The binder covered a largely helical surface of an archaeal transcriptional regulator, where the beginning and end of the target chain lie side by side and expose a mix of nonpolar and charged side chains. The binder was a nanobody, numbered here sequentially along its chain. All structures and binding effects described below were computed, and none was measured.

Target sequence: MPWDEISYTVASKTRKSVVLKLTVPRTPTFLANNLKINLANISRALTELEEKGIVECLTPDQRVGKIYSLTKKGNEVISTIKTMEET

Starting nanobody: QVQLVESGGGLVQPGGSLRLSCAASGSILGLGLMGWYRQAPGEQRESVASMFKNGKTNYADSVKGRFTISRDNAKNTVALQMNSLKPEDTAVYYCHAATIEEYKLFEYWGQGTQVTVSS

Predicted starting complex, target first:
């Protein structure tokens, strides 16, 4: 169980919201528009999550429109959060 | 504050059975996950079995088919039925619980109970 990464994710509403939406690969612009969170906050959350190995950029060569997805660890994090929060 | 108290450890022969129990006390409602870890001398603590409040389970590959986890949500207890015990199951077994409250993950640990499988 990646308890440190789970704790890190739930401690921020923005990080948690981003992780929940990345079960399908997304761009920062999609996340900002869909979650109604400004792009700067989305970009910061993605950087933080990437540093923890929770998300990864699928398109490192692109200068704009980068596509992000969950890593294997990120999928474990979201699965655990969802299951712990089920009634 | 939540406290976890284990019981049921002991000495058994190979092939024997043992049942561990853990009770959670304190101001607790809705522990999202309860389970068991173990640590052998000189080893890192490893997950053995866990059960979510909704009944979903996880088992270490080394114990699948031999160990069964069960949980009583009303009493906040978790148990581990250990069958077909092997010398490599010798360890201190720790009760573990976790829950998410608002913006924080809480984890709780018992003091541990010794399980020894030896001739």

At the start, binder Leu33, His96, Ala98, Leu105 and Glu107 surrounded target Trp3, and framework Tyr37 hydrogen-bonded to it. CDR2 lay against the target's C-terminal end, while CDR3 reached along its N-terminal helix. The starting design served as the first running best.

The first variant, F52M+N58A+T99D, was predicted to destabilize the complex. In CDR2, methionine kept the phenylalanine's contacts with target Thr80, Thr83 and Met84, while alanine lost a faint touch on target Met1. Binder position 99 still only grazed target Met84, so the contacts offered little explanation.

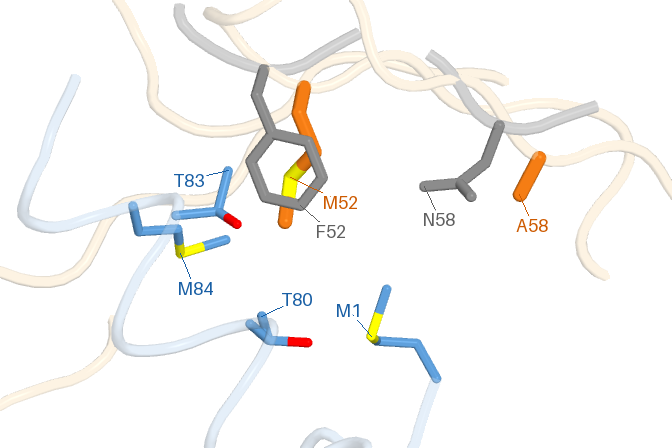
F52M and N58A near target Met1, Thr80, Thr83 and Met84, with old side chains gray, new ones orange and target residues blue. Throughout, dashed lines are the polar contacts of just the one model drawn; the text follows the consensus of the predictions, so the two can differ.

With L33I+L105H+E107V, the predicted destabilization was large. No reliable binding arrangement emerged. All three original side chains had touched target Trp3, so reshaping them together may have spoiled the fit around its ring.

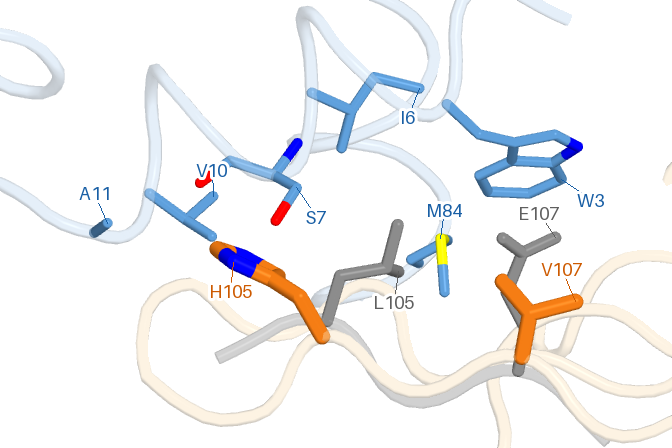
L105H and E107V, laid onto the earlier pose, near target Trp3, Ile6 and Ser7.

F52P+A98D+L105M was also predicted to destabilize the complex strongly. The nanobody could not be placed with confidence. Aspartate put a charge where binder Ala98 had met target Trp3, and proline removed the ring lying on target Met84; either could have been costly.

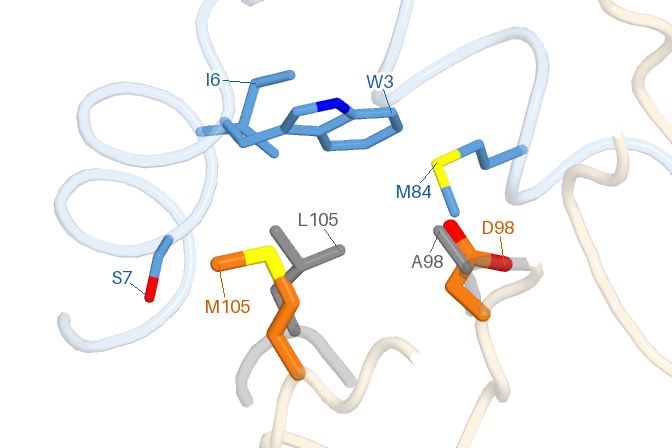
L105M and A98D, laid onto the earlier pose, near target Trp3, Ser7 and Met84.

K53R+N54R+N58E was predicted to stabilize the complex and became the running best. Binder Asn54 had hydrogen-bonded to target Glu86, whereas the longer arginine lay against Glu86 and Thr87 and bonded to the Thr87 backbone. Binder Arg53 brushed the same tail, Glu58 remained marginal, and Phe52 lost target Thr80. Arginine's reach and positive charge plausibly suited this acidic end of the target.

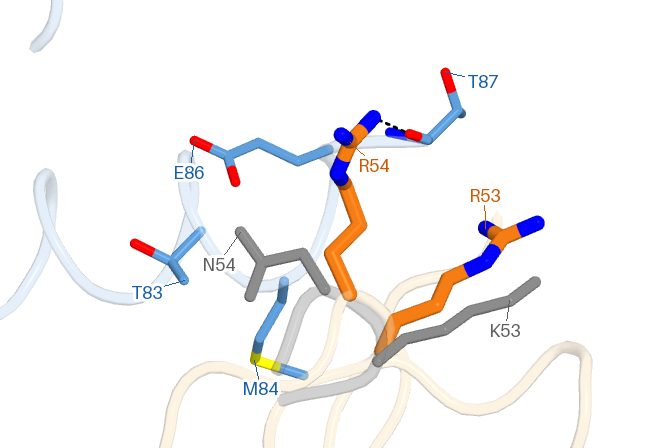
N54R and K53R beside target Thr83, Met84, Glu86 and Thr87.

Next came G32P+L33F+A98H, predicted to destabilize the complex. In CDR1, proline pressed on target Met84, and phenylalanine reached Met1 and Met84 as well as Trp3. Binder His98 added a hydrogen bond to target Trp3, but His96 and Glu107 lost their hold on that ring, and Ile100 left target Ile81. The added bulk may have displaced useful neighbors.

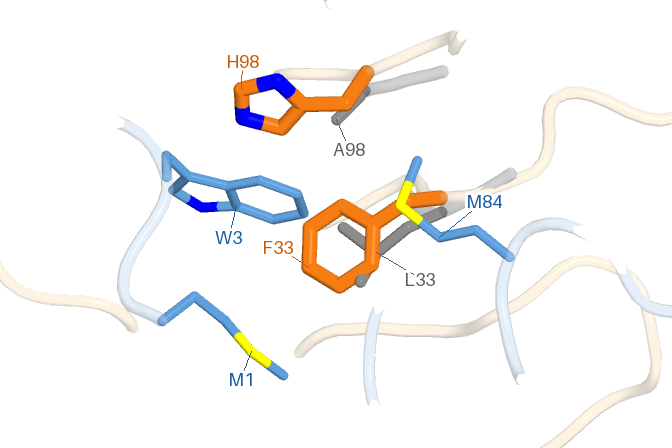
L33F and A98H with target Met1, Trp3 and Met84.

For G32F+H96M+Y103M, the prediction was a sharply destabilized complex. Its geometry was too uncertain to interpret. The changes put a large ring where glycine had skimmed target Met84, and replaced the side chains meeting target Trp3 (His96) and Ala11 and Lys13 (Tyr103).

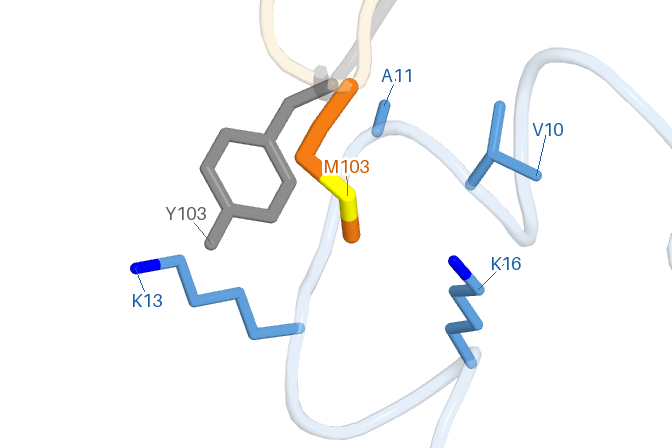
Y103M near target Val10, Ala11, Lys13 and Lys16.

F52Y+R54N+Y103V was predicted to destabilize the complex. Binder Tyr52 kept target Thr83 and Met84 but lost Met1. Restoring Asn54 traded the arginine's grip on the tail for the old bond to target Glu86, and Val103 retained target Ala11 without Lys13. A new contact between binder Lys56 and target Thr83 apparently did not compensate.

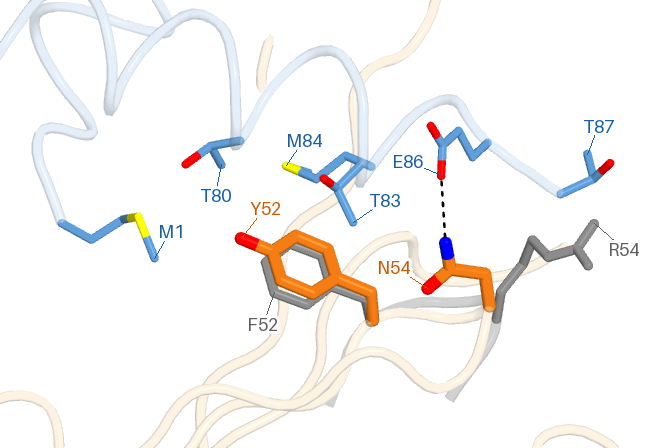
F52Y and R54N near target Met1, Thr83, Met84, Glu86 and Thr87.

A predicted stabilization followed G32N+M34V+E107R, making it the running best. Unlike glycine, binder Asn32 both rested on target Met84 and hydrogen-bonded to its backbone, a natural role for a small amide near a helix end. Binder Val34 stayed off the target, while Arg107 kept the contact with target Trp3, possibly favored by the attraction between cations and aromatic rings. Binder Leu33 gained target Met1 and Leu105 lost Ile6. No single change could be credited.

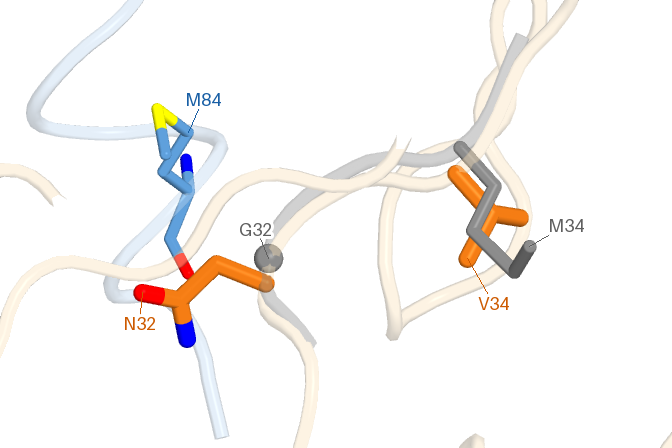
G32N and M34V with target Met84.

R53Y+T99E+L105F destabilized the complex in the prediction. Binder Phe105 extended the leucine's coverage from target Trp3 and Ser7 to Ile6 and Val10, Tyr53 settled on target Thr87, and Glu99 remained peripheral. Binder Tyr103 shifted from target Ala11 toward Lys16. The broader contacts did not explain the result, though losing a positive charge and adding a negative one near the acidic tail may have mattered.

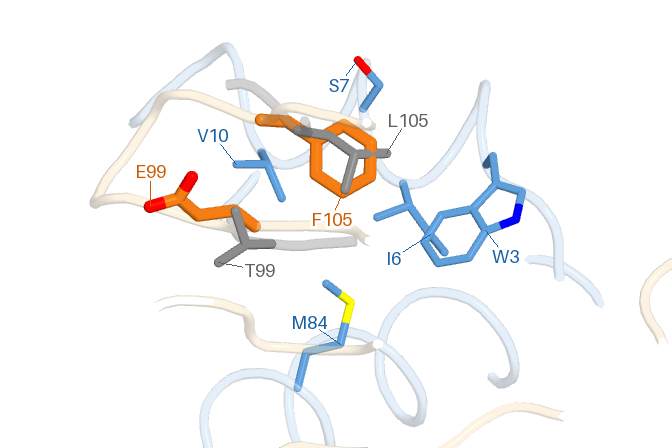
L105F and T99E with target Trp3, Ile6, Ser7, Val10 and Met84.

Three acidic changes, N32D+I100E+R107D, were predicted to destabilize the complex severely. No trustworthy pose remained. Binder Ile100 had sat against target Val10, Ile81 and Met84, a greasy patch where a carboxylate would probably pay heavily for shedding water. Aspartate at binder position 32 also lacked the amide that could donate a bond to the target backbone.

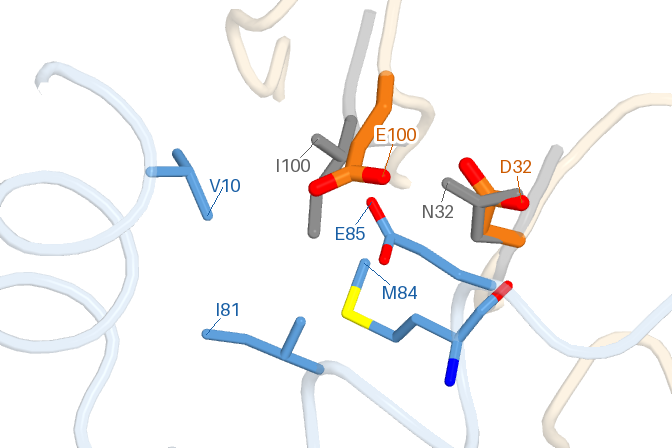
I100E and N32D, laid onto the earlier pose, near target Val10, Ile81, Met84 and Glu85.

The complex was predicted to be destabilized by Y103L+L105Y+R107S. Binder Leu103 lost target Ala11 and Lys13, and Tyr105 swung from target Trp3 and Ser7 to Val10, Met84 and Glu85. Binder Ser107 hydrogen-bonded to target Trp3, but Tyr37 no longer did. Despite a new salt bridge from binder Arg45 to target Asp4, the rearrangement seemed to cost more than it returned.

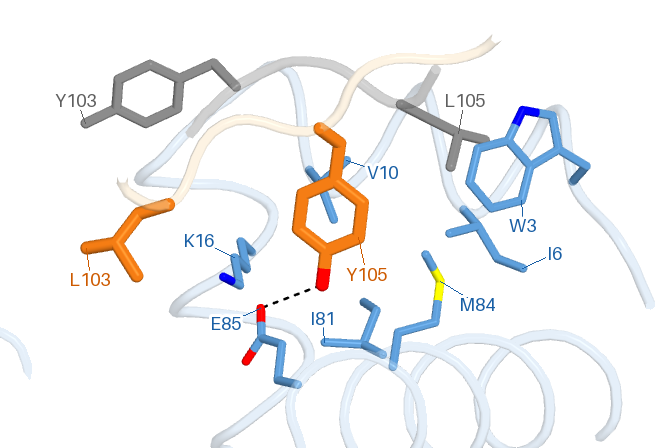
L105Y and Y103L with target Trp3, Val10, Lys16, Met84 and Glu85.

N32T+L33D+I100T brought a large predicted destabilization. The binder's placement became uncertain. Besides replacing the asparagine bonded to target Met84, it made two hydrophobic contacts polar: binder Leu33 against target Met1 and Trp3, and Ile100 against target Val10, Ile81 and Met84.

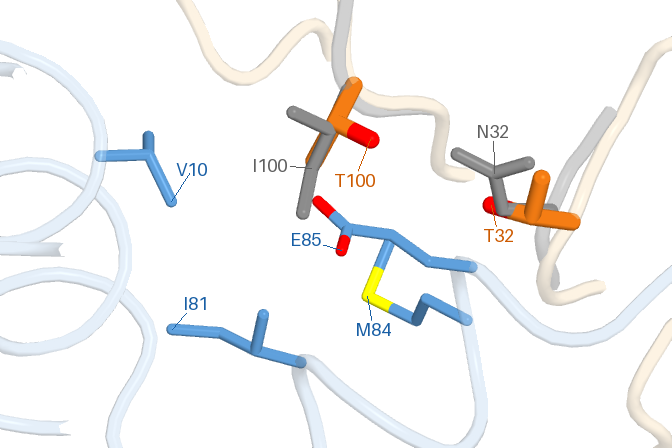
I100T and N32T near target Val10, Ile81, Met84 and Glu85.

L33A+R53L+Y103D was likewise predicted to destabilize the complex greatly. Binder Asp103 formed a salt bridge with target Lys13 but gave up Ala11, and Leu53 only brushed the tail. Binder Ala33 no longer reached target Met1 or Trp3, and Ile100 lost target Ile81. An exposed ion pair was probably poor payment for the missing nonpolar contacts.

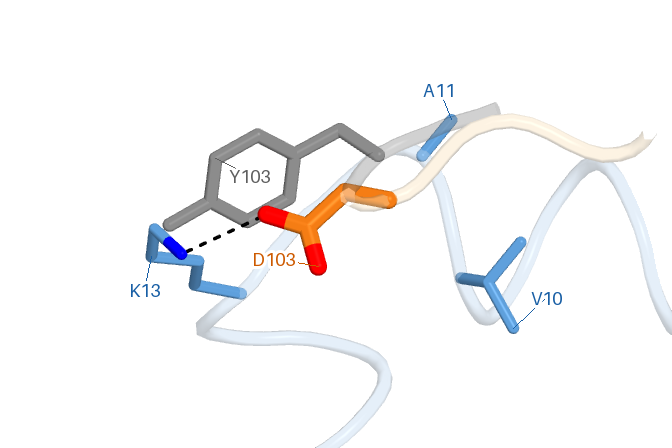
Y103D beside target Val10, Ala11 and Lys13.

The CDR3 variant T99L+Y103P+F106Y was predicted to stabilize the complex and took over as the running best. Binder Pro103 kept target Ala11 and released Lys13, while Leu99 and Tyr106 made no lasting target contact. Nearby, binder Glu102 gained a salt bridge to target Lys16, although it also approached the like-charged Glu85. Binder Leu105 regained target Ile6 and Ile100 lost Ile81. Proline restricts backbone motion, so a better-set loop was one possible cause.

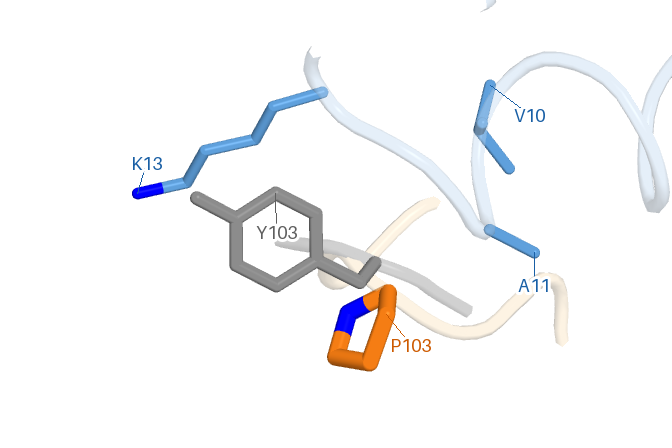
Y103P beside target Val10, Ala11 and Lys13.

In CDR2, S50Y+F52I+E58M was predicted to destabilize the complex markedly. No convincing pose was found. Binder Ser50 and Glu58 had only skirted target Met1; larger or greasier replacements there, together with losing the Phe52 ring against target Met1, Thr83 and Met84, may have disrupted the fit.

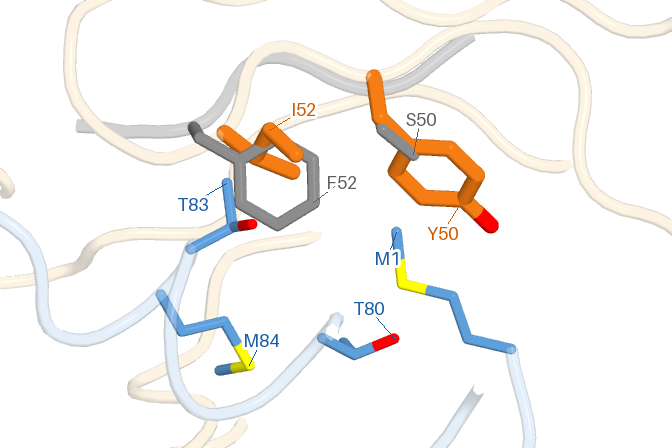
F52I and S50Y, laid onto the earlier pose, near target Met1, Thr83 and Met84.

Strong destabilization was predicted for F52Y+L105R+R107K. The contacts could not be read reliably. Since an earlier variant with Tyr52 had kept a defined pose, suspicion fell more on the changes beside target Trp3, especially the charge replacing binder Leu105 against Trp3, Ile6 and Ser7.

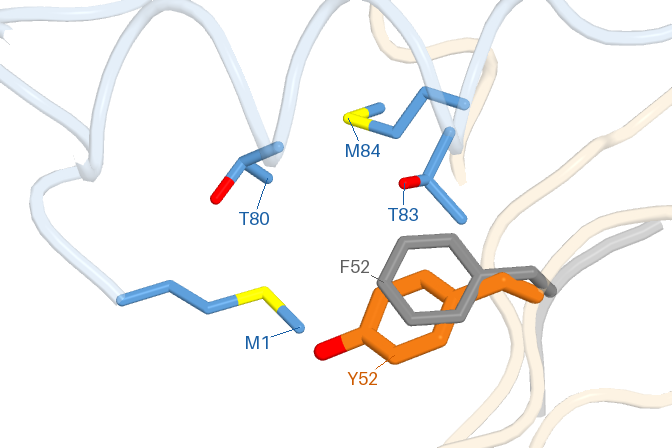
F52Y, laid onto the earlier pose, near target Met1, Thr80, Thr83 and Met84.

N32I+H96Y+L105Y heavily destabilized the modelled complex. It yielded no dependable arrangement. Isoleucine could not make the side-chain bond from binder Asn32 to the backbone of target Met84, and two tyrosines may have crowded target Trp3.

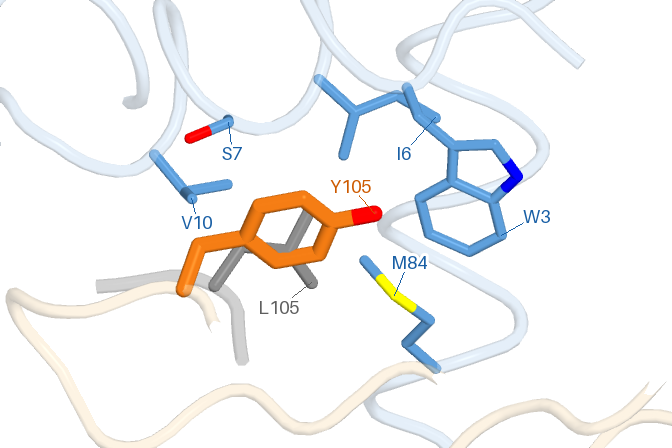
L105Y near target Trp3, Ile6, Ser7, Val10 and Met84.

With F52W+I100Y+L105K, the complex was predicted to be far less stable. Again the pose was unresolved. Larger rings replaced binder Phe52 and Ile100, both of which had touched target Met84, and a charge replaced Leu105 beside target Trp3, so crowding and charge burial were both plausible.

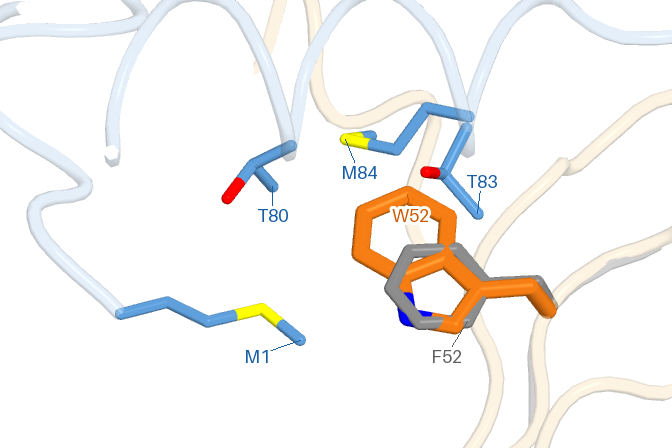
F52W, laid onto the earlier pose, near target Met1, Thr80, Thr83 and Met84.

F52P+P103A+L105V was predicted to destabilize the complex by a wide margin. Binder Pro52 kept target Thr83 but lost Met1 and Met84, Ala103 only grazed target Val10 and Ala11, and Val105 fell short of target Ile6. Binder Ile100 also left target Val10, and the Glu102 salt bridge disappeared. Smaller side chains apparently left the interface underfilled.

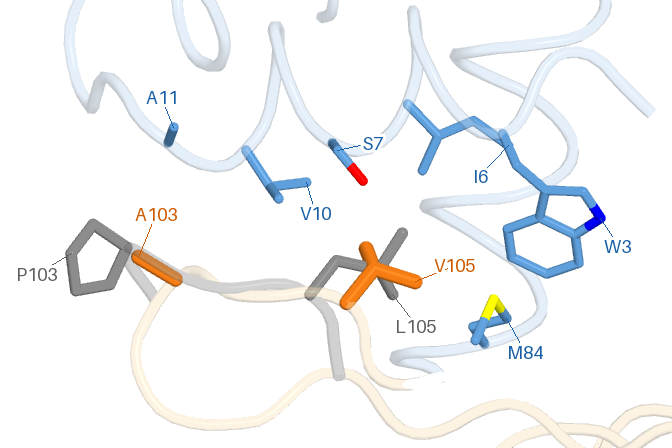
L105V and P103A with target Trp3, Ile6, Ser7, Val10 and Ala11.

The best design overall therefore combined K53R+N54R+N58E, G32N+M34V+E107R and T99L+Y103P+F106Y. It was predicted to form a much more stable complex than the starting nanobody, with a confidently modelled interface.

Final sequence: QVQLVESGGGLVQPGGSLRLSCAASGSILGLNLVGWYRQAPGEQRESVASMFRRGKTEYADSVKGRFTISRDNAKNTVALQMNSLKPEDTAVYYCHAALIEEPKLYRYWGQGTQVTVSS

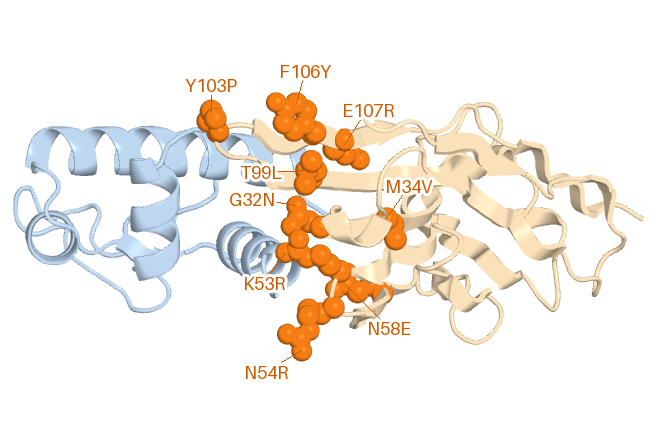
The whole final complex, with the target pale blue, the binder pale orange and side chains that differ from the start as orange spheres.

Because changes always came in threes, preferences at single positions remained inferences. The predictions favored enclosing target Trp3 with binder Leu33, His96, Ala98, Leu105 and Arg107, plus a hydrogen bond from Tyr37. Around target Met84, they favored phenylalanine at binder position 52, isoleucine at 100 and a small amide at 32 to bond to the backbone. At the edges, they favored binder Arg53 and Arg54 bonding to the backbone of the target's acidic tail, Pro103 against target Ala11, and Glu102 paired with target Lys16. They disfavored variants that put charged or polar groups at binder positions 33, 100 or 105, shrank the central hydrophobic side chains, or added bulk around target Trp3 and Met84, even when that bulk made new contacts.